Researcher: The target is small ribosomal subunit protein bS20 from the Terrabacteria group, a protein that binds ribosomal RNA. The binder is a nanobody. These are the starting sequences.

Target bS20: MPNIKSAIKRVKTNASANAQNSHTKSTMRTAVKKAENASLNNEENAKELLQSAIKQVDKAASKGLIHKNTAARKKAQLMKKA
Starting nanobody: QVQLQESGGGLVQAGGSLRLSCAASGRTFSIQQIGWFRQAPGTEREFVAAITWSSGSTYYADSVKGRFTISIDKAKNTVYLQMNSLKPEDTAVYYCAALARLSSSGYGVYWGQGTQVTVSS

Predicted complex (target, then binder):
């Protein structure tokens, strides 16, 4: 019966959209944590990680996953580490 | 490249006021936000206040809310920090910093040289 494959496809499509949004927020949080830790430990790549973290914060804000005020606050904290 | 120059620091008695200025020059069109930070000897640099260049939206550290006001004069490319009800704990070197967009995916953080604020009891 092909109807089971169609139902599975619809469930996978909804789960994929939710997973992408969760992945974007998780990637942002991980990037921020990595940048902060690298700065605290004076790692050679701290500046590069700060760049990546700011990019991920802006990406999450542009997708509406965090408020623009939250994005501005996170960027200010990252600027402190630069 | 963005260049920042702080001014307005000095010695003031507790309860007094000072206004700091942060004059920006260079590629000022690229600035996304300006923040004020401070550092006392033997401590980590602390966030004080920030303002978004385009919208004028502000954000403050809890320790300065109600006492400090950040503002912007876009025509002069200058950000101000009005500091009222100053306490000895506010004694620090104050820095302004700019977050600027350099290209499609790049960002730069540019710091001023700092201005000393000393609050005597």
């Amino acid at each position: 019966m092909p109807n089971i494959k169609s139902a599975i496809k619809r469930v996978k499509t909804n789960a994929s959209a939710n997973a992408q949004n969760s992945h974007t927020k998780s990637t942002m949080r991980t990037a921020v944590k990595k940048a902060e830790n690298a700065s605290l430990n004076n790692e050679e790549n701290a500046k590069e990680l700060l760049q990546s973290a700011i990019k991920q914060v802006d990406k999450a804000a542009s997708k509406g996953l965090i408020h623009k005020n939250t994005a501005a606050r996170k960027k200010a904290q990252l600027m402190k580490k630069a | 490249q963005v260049q920042l120059q702080e001014s307005g620091g000095g010695l003031v008695q507790a309860g007094g006021s000072l206004r700091l200025s942060c004059a920006a020059s260079g590629r000022t069109f690229s600035i996304q936000q300006i923040g004020w930070f401070r550092q006392a000897p033997g401590t980590e640099r602390e966030f004080v206040a920030a303002i978004t260049w385009s919208s004028g939206s502000t954000y403050y550290a809890d320790s300065v809310k109600g006492r400090f006001t950040i503002s912007i004069d876009k025509a002069k490319n200058t950000v101000y920090l009005q500091m009222n009800s100053l306490k000895p704990e506010d004694t620090a070197v104050y820095y302004c910093a700019a977050l600027a967009r350099l290209s499609s995916s790049g960002y730069g953080v540019y710091w001023g040289q700092g201005t000393q604020v000393t609050v005597s009891s």

Where does the nanobody sit?

Modeller: Mostly on helical surface, reaching the target's last residue, Ala82. Numbers run sequentially along each chain, not by an antibody scheme. The site mixes nonpolar side chains (Ile54, Ala76, Met79) with basic ones (Lys55, Arg73, Lys75, Lys80) and one acid, Asp58. In the binder, CDR1 offers Gln33, whose side chain hydrogen-bonds to the backbone of the target's Ala72. CDR2 offers Tyr59, against Arg73. CDR3 offers Leu99, Tyr107 and Val109, and the framework adds Phe37, Phe47 and Trp111. The structures and the outcomes alike are computed; no experiment has tested any of them.

Researcher: The first mutant pairs G35L in CDR1 with Y107S in CDR3. What do the old residues do?

Modeller: Gly35 only grazes the target's Met79. Tyr107 does much more: its backbone hydrogen-bonds to Gln51, its ring lies against Ile54 and Lys55, and its side chain hydrogen-bonds to Asp58. The double mutant is a poorer predicted binder than the reference, which is still the starting design. The pose itself shifts, with Leu35 now against the target's Ile8 and Val11, and Ser107 just near Arg10. Serine is probably too small and polar to replace the tyrosine ring, though the two changes can't be separated.

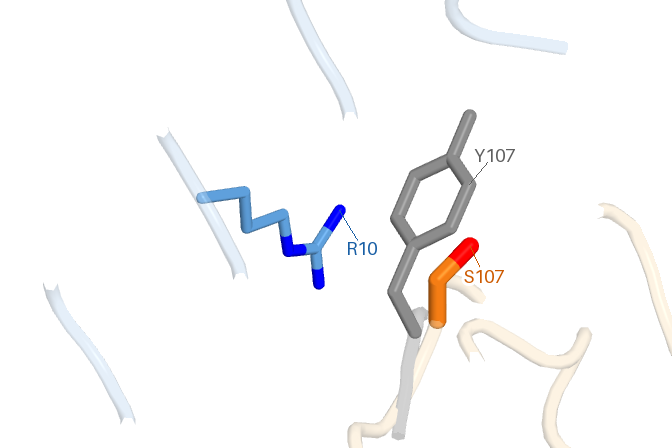
Y107S with the old side chain in gray, the new one in orange and the target's Arg10 in blue, the old binder laid onto the new pose. Here and below, any dashes link polar atoms that lie close in one sampled model; the description keeps to bonds found in a majority of the models.

Researcher: Next is V109L, late in CDR3.

Modeller: Val109 nestles against the target's Met79 and Ala82. This single change is predicted to be severely damaging, and the model gives no pose reliable enough to read contacts from. Leucine is only slightly larger, so a tight fit is a plausible reason, but not one the contacts can confirm.

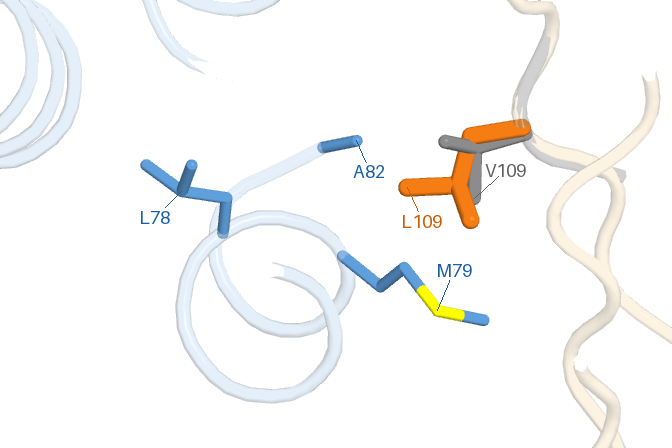
V109L beside the target's Leu78, Met79 and Ala82, laid onto the earlier design's pose.

Researcher: And Q33W with G35R, both in CDR1?

Modeller: Gln33 holds the Ala72 backbone and also lies against Lys75 and Met79, while Gly35 sits at the edge of Met79. Together the changes make a far poorer predicted binder, again without a trustworthy pose. Both new side chains are much bulkier, so crowding is likely; which one matters more is unknown.

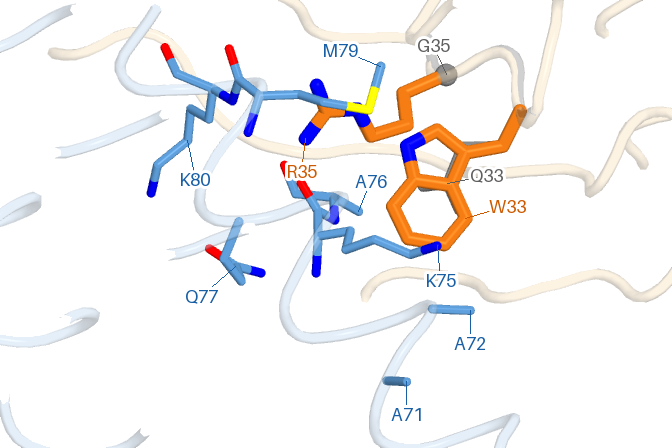
Q33W and G35R near the target's Ala72, Lys75, Ala76 and Met79, laid onto the earlier design's pose.

Researcher: Moving to CDR2, what about T52I plus S57W?

Modeller: Thr52 makes only marginal contact with the target's Ala72, and Ser57 has no lasting contact at all. The pair is predicted to be advantageous, so this mutant becomes the reference. Ile52 now rests on Ala72, and Trp57 covers Asn69, Ala72 and Arg73. Larger nonpolar side chains probably bury more of this surface, but the credit belongs to the pair.

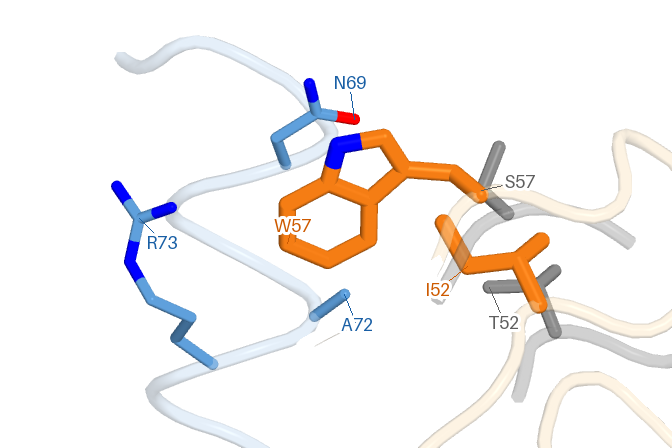
S57W and T52I beside the target's Asn69, Ala72 and Arg73.

Researcher: Starting from that reference, consider W57F with Y59N.

Modeller: Trp57 has the three contacts just described, and Tyr59 lies on the target's Arg73. This double mutant is a poorer predicted binder, and the reference stays. Phe57 reaches only Asn69, while Asn59 still touches Arg73. The smaller ring at 57 and the lost ring at 59 both reduce aromatic surface, which may be the cost.

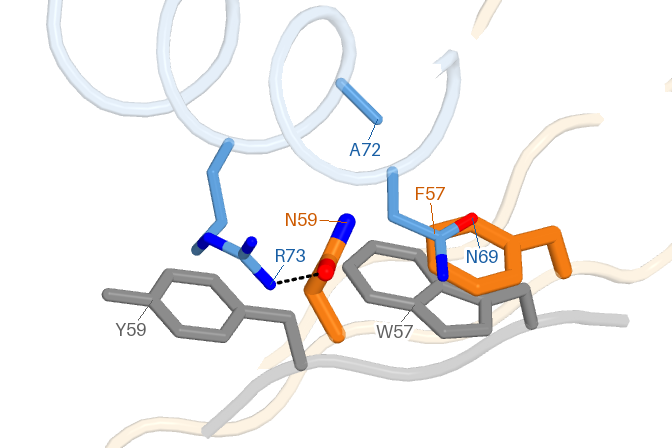
W57F and Y59N beside the target's Asn69, Ala72 and Arg73.

Researcher: What if Tyr59 changes alone, as Y59F?

Modeller: That removes one hydroxyl from a ring whose contact is Arg73. On its own, the change yields a better predicted binder, and the reference now carries it. Phe59 touches Ala72, Arg73 and Ala76, although Trp57 loses its contact with Ala72. A fully nonpolar ring likely suits the two alanines better.

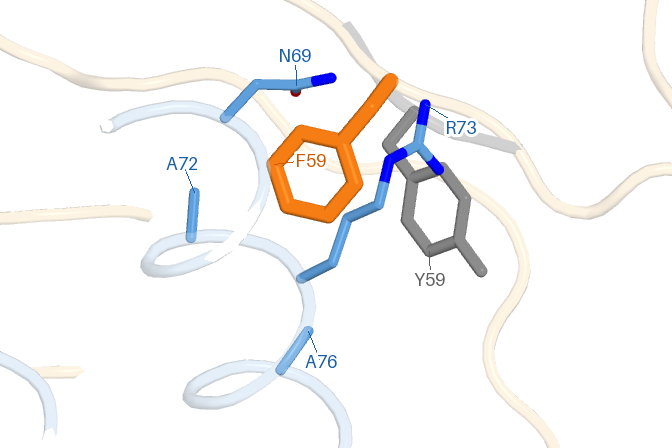
Y59F beside the target's Asn69, Ala72, Arg73 and Ala76.

Researcher: Back to CDR1: Q33R, combined with I52L.

Modeller: Gln33 still bonds to the Ala72 backbone and packs against Ala72, Lys75 and Met79; Ile52 now only brushes Ala72. The combination is predicted to be highly damaging, and no dependable pose emerges. Arg33 would bring a positive charge close to the target's Lys75, a likely problem, but I52L can't be cleared.

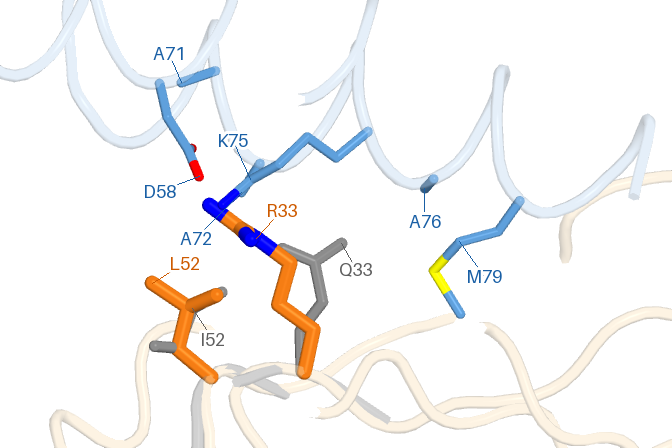
Q33R and I52L near the target's Asp58, Ala72, Lys75 and Met79, laid onto the earlier design's pose.

Researcher: Does tyrosine fare differently there? The mutant is Q33Y with Y107F.

Modeller: The same Gln33 contacts are at stake, along with Tyr107's bonds to Gln51 and Asp58 and its packing on Ile54 and Lys55. By prediction this mutant is far poorer than the reference, and its contacts can't be read with confidence. Tyr33 is bulkier than glutamine, so crowding is again possible, but the pair leaves the blame open.

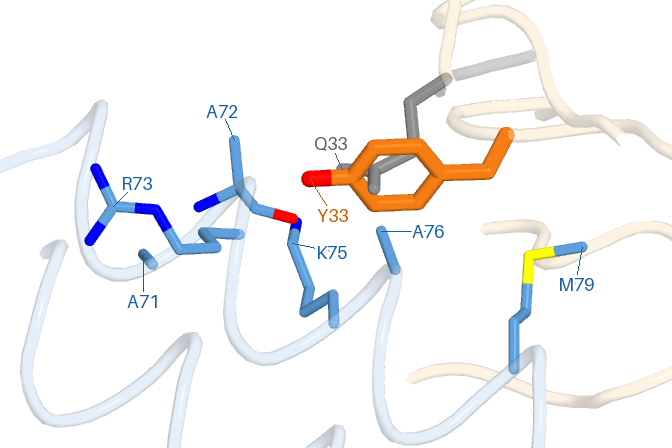
Q33Y near the target's Ala72, Arg73, Lys75 and Met79.

Researcher: Now G106D and Y107T, neighbours in CDR3.

Modeller: Gly106 lies at the margin of the target's Gln51, and Tyr107 has the contacts already given. Here too the model predicts a much poorer binder and settles on no clear pose. Threonine lacks the ring that covers Ile54, which may explain part of the loss; the effect of Asp106 is not isolated.

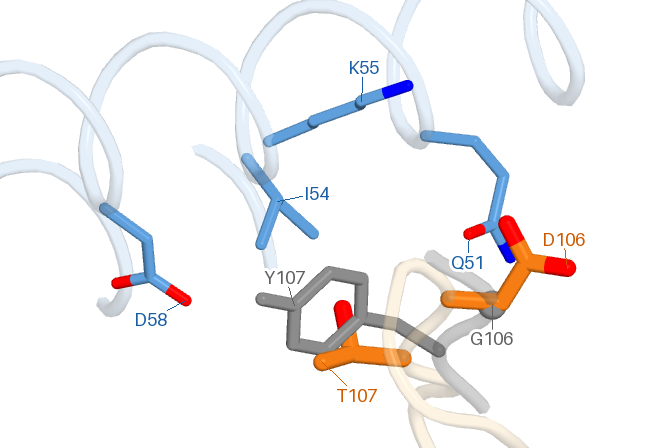
Y107T and G106D near the target's Gln51, Ile54, Lys55 and Asp58, laid onto the earlier design's pose.

Researcher: F59G with L99D?

Modeller: Phe59 covers Ala72, Arg73 and Ala76, and Leu99 lies against the target's Ile54, Lys75 and Met79. The two changes are jointly predicted to be very damaging, with the pose left uncertain. Glycine removes a whole side chain, and aspartate puts a charge against the nonpolar Ile54 and Met79. Either could be enough.

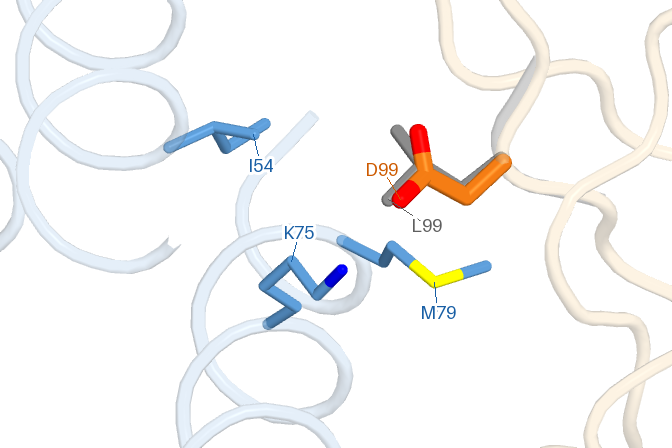
L99D near the target's Ile54, Lys75 and Met79, laid onto the earlier design's pose.

Researcher: And T58M, between the two CDR2 aromatics?

Modeller: Thr58 has no lasting contact with the target. The change is predicted to be tolerated: the mutant roughly equals the reference, which stays. Met58 makes no steady contact either, though Trp111 loses its packing on Lys80. The side chain probably sits off the interface.

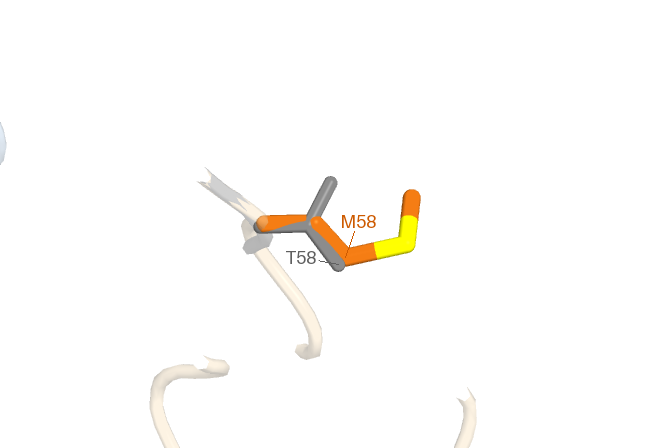
T58M, with no target residue close enough to be drawn.

Researcher: Next, F59Y restores the starting tyrosine, alongside A98G.

Modeller: Phe59 has its three contacts, and Ala98 merely skirts the target's Met79. This is a poorer predicted binder. Tyr59 retreats to Arg73 alone and Gly98 stays marginal, while Trp57 gains a hydrogen bond to Asn69 and packing on Ala72. Those gains evidently don't compensate. The result agrees with Y59F alone, though A98G may contribute.

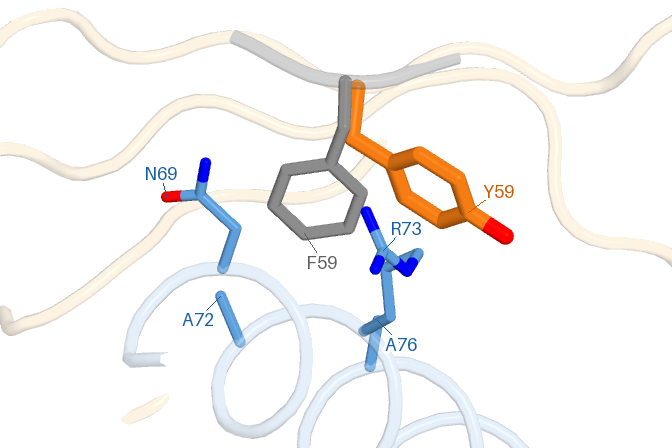
F59Y beside the target's Asn69, Ala72, Arg73 and Ala76.

Researcher: F59Y again, this time with L102P?

Modeller: Leu102 has no steady contact with the target, so Phe59 is the interface residue here. Once more the mutant is predicted to be poorer than the reference. Tyr59 keeps only Arg73, Trp57 regains Ala72, and Pro102 touches nothing steadily. The added hydroxyl is again the likelier cause, with a proline effect on the loop not excluded.

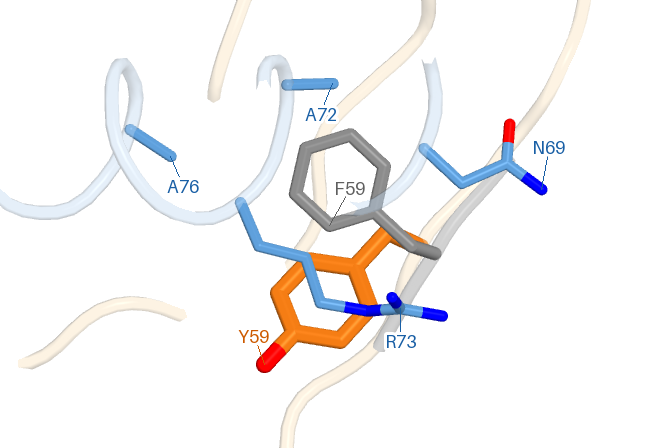
F59Y beside the target's Asn69, Ala72, Arg73 and Ala76.

Researcher: What of W57L with Y107K?

Modeller: Trp57 packs on the target's Asn69, and Tyr107 holds Gln51, Ile54, Lys55 and Asp58. Binding is predicted to be far poorer, with no pose to rely on. Both changes remove an aromatic ring, and Lys107 adds positive charge near the target's Lys55. The two effects remain tangled.

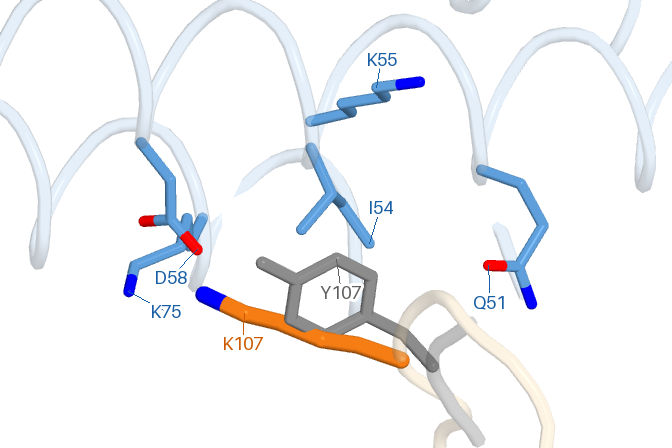
Y107K near the target's Ile54, Lys55, Asp58 and Lys75, laid onto the earlier design's pose.

Researcher: I52V with L99Y?

Modeller: Ile52 brushes Ala72, while Leu99 packs on Ile54, Lys75 and Met79. The pair is predicted to be tolerated, about level with the reference, which remains. Tyr99 keeps Leu99's contacts and adds Asp58; Gln32 also hydrogen-bonds to Asp58, and Trp57 packs on Ala72. Against that, Gln33 and Phe37 lose Met79, and Tyr107 loses its bond to Gln51. Gains and losses may roughly cancel.

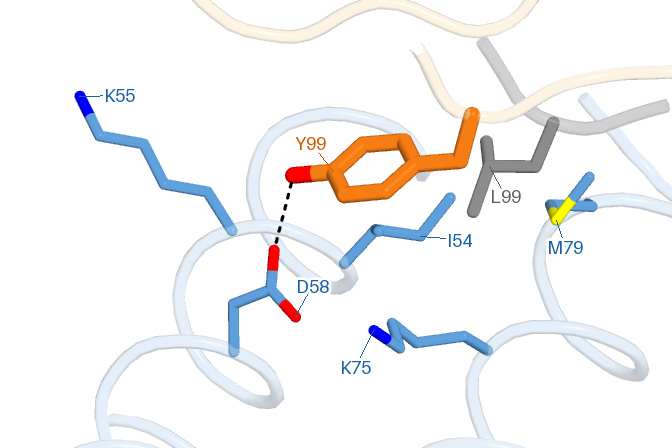
L99Y beside the target's Ile54, Asp58, Lys75 and Met79.

Researcher: Then Y107I with G108I.

Modeller: Tyr107's contacts are unchanged from before, and Gly108 barely meets the target's Gln51. This mutant is a far poorer predicted binder. Ile107 still packs on Ile54 and Lys55 but loses both hydrogen bonds, and Ile108 gains nothing, even as the binder's Arg101 forms a salt bridge with Asp58. Losing the aromatic ring may matter, but the contacts don't fully explain so large a drop.

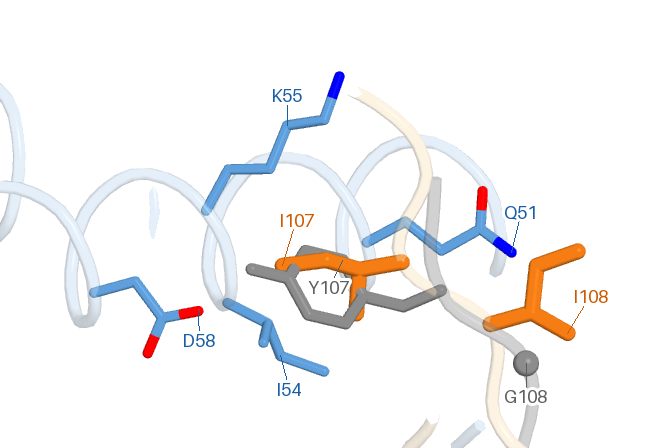
Y107I and G108I beside the target's Gln51, Ile54, Lys55 and Asp58.

Researcher: And S105N with Y107F?

Modeller: Ser105 is only marginally near the target's Lys55; Tyr107 again has its two hydrogen bonds and its packing. The pair is a better predicted binder and becomes the reference. Phe107 gives up both bonds but packs on Ile54, Lys55 and Asp58. Asn105 stays marginal. Around them, Gln32 hydrogen-bonds to Asp58 and Arg101 forms a salt bridge with it, while Gln33 loses Lys75. Perhaps the ring matters more than the hydroxyl, with other residues now serving Asp58, but S105N shares the credit.

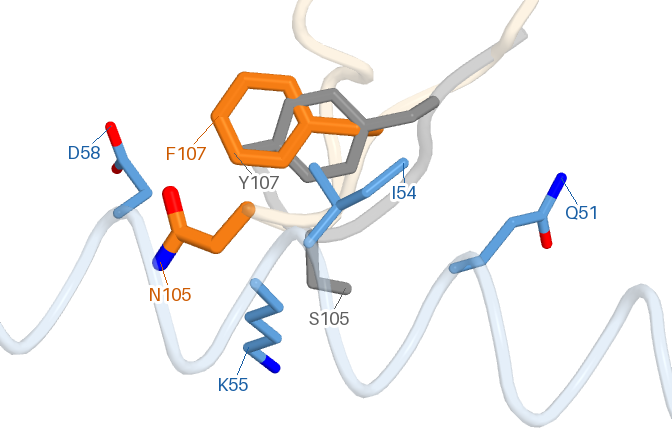
Y107F and S105N beside the target's Gln51, Ile54, Lys55 and Asp58.

Researcher: Finally, L99Y alone on this new reference?

Modeller: Leu99 has the same three contacts, Ile54, Lys75 and Met79. Now the change is predicted to be severely damaging, and the pose is unclear. With I52V, on the earlier reference, it was tolerated. The background clearly matters, but the contacts don't show why.

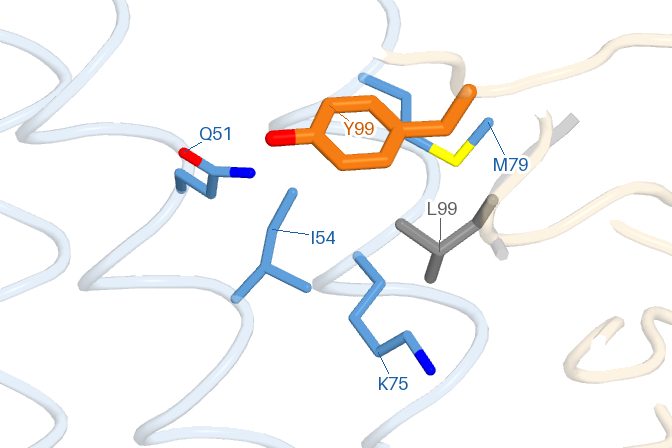
L99Y near the target's Gln51, Ile54, Lys75 and Met79.

Researcher: Which design ends up best?

Modeller: The one carrying T52I, S57W, Y59F, S105N and Y107F, a far better predicted binder than the start.

Final nanobody: QVQLQESGGGLVQAGGSLRLSCAASGRTFSIQQIGWFRQAPGTEREFVAAIIWSSGWTFYADSVKGRFTISIDKAKNTVYLQMNSLKPEDTAVYYCAALARLSSNGFGVYWGQGTQVTVSS

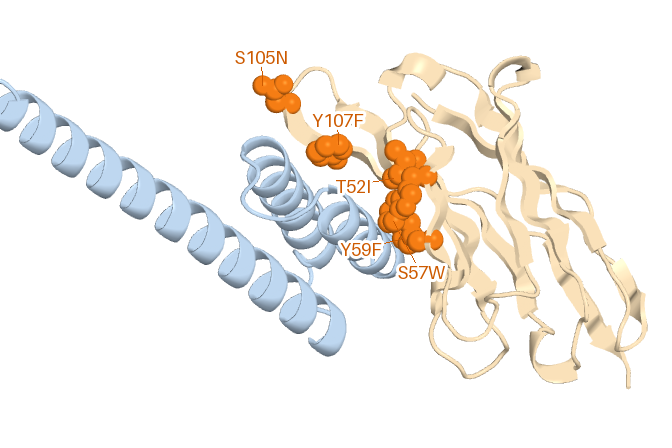
The whole final complex, target in pale blue and binder in pale orange, with the side chains that differ from the start as orange spheres.

Researcher: So what does this target want from a binder?

Modeller: The predictions favor nonpolar and aromatic cover over the helices, with a few well-placed polar contacts. At 59, phenylalanine suits Ala72 and Ala76; its advantage over tyrosine is the one gain seen in isolation. At 57, tryptophan looks best, since phenylalanine and leucine appear only in poorer pairs. Position 107 seems to need an aromatic ring: serine, threonine, lysine and isoleucine all sit in losing pairs, while phenylalanine appears in one winning pair and one losing pair, the latter with Q33Y.

Keep Gln33 for the Ala72 backbone, as every mutant with tryptophan, arginine or tyrosine there is far poorer, though always alongside a second change. Keep Val109, where even leucine is damaging. Leu99 is the safer choice against Ile54 and Met79, because tyrosine's effect depends on the background and aspartate falls in a failed pair. For Asp58, Arg101 and Gln32 offer a positive charge and a hydrogen bond. Position 52 accepts isoleucine, and valine in a tolerated pair; position 58 matters little.

What the predictions advise against is extra bulk at Gln33 or Val109, and small or charged replacements for the side chains that cover Ile54.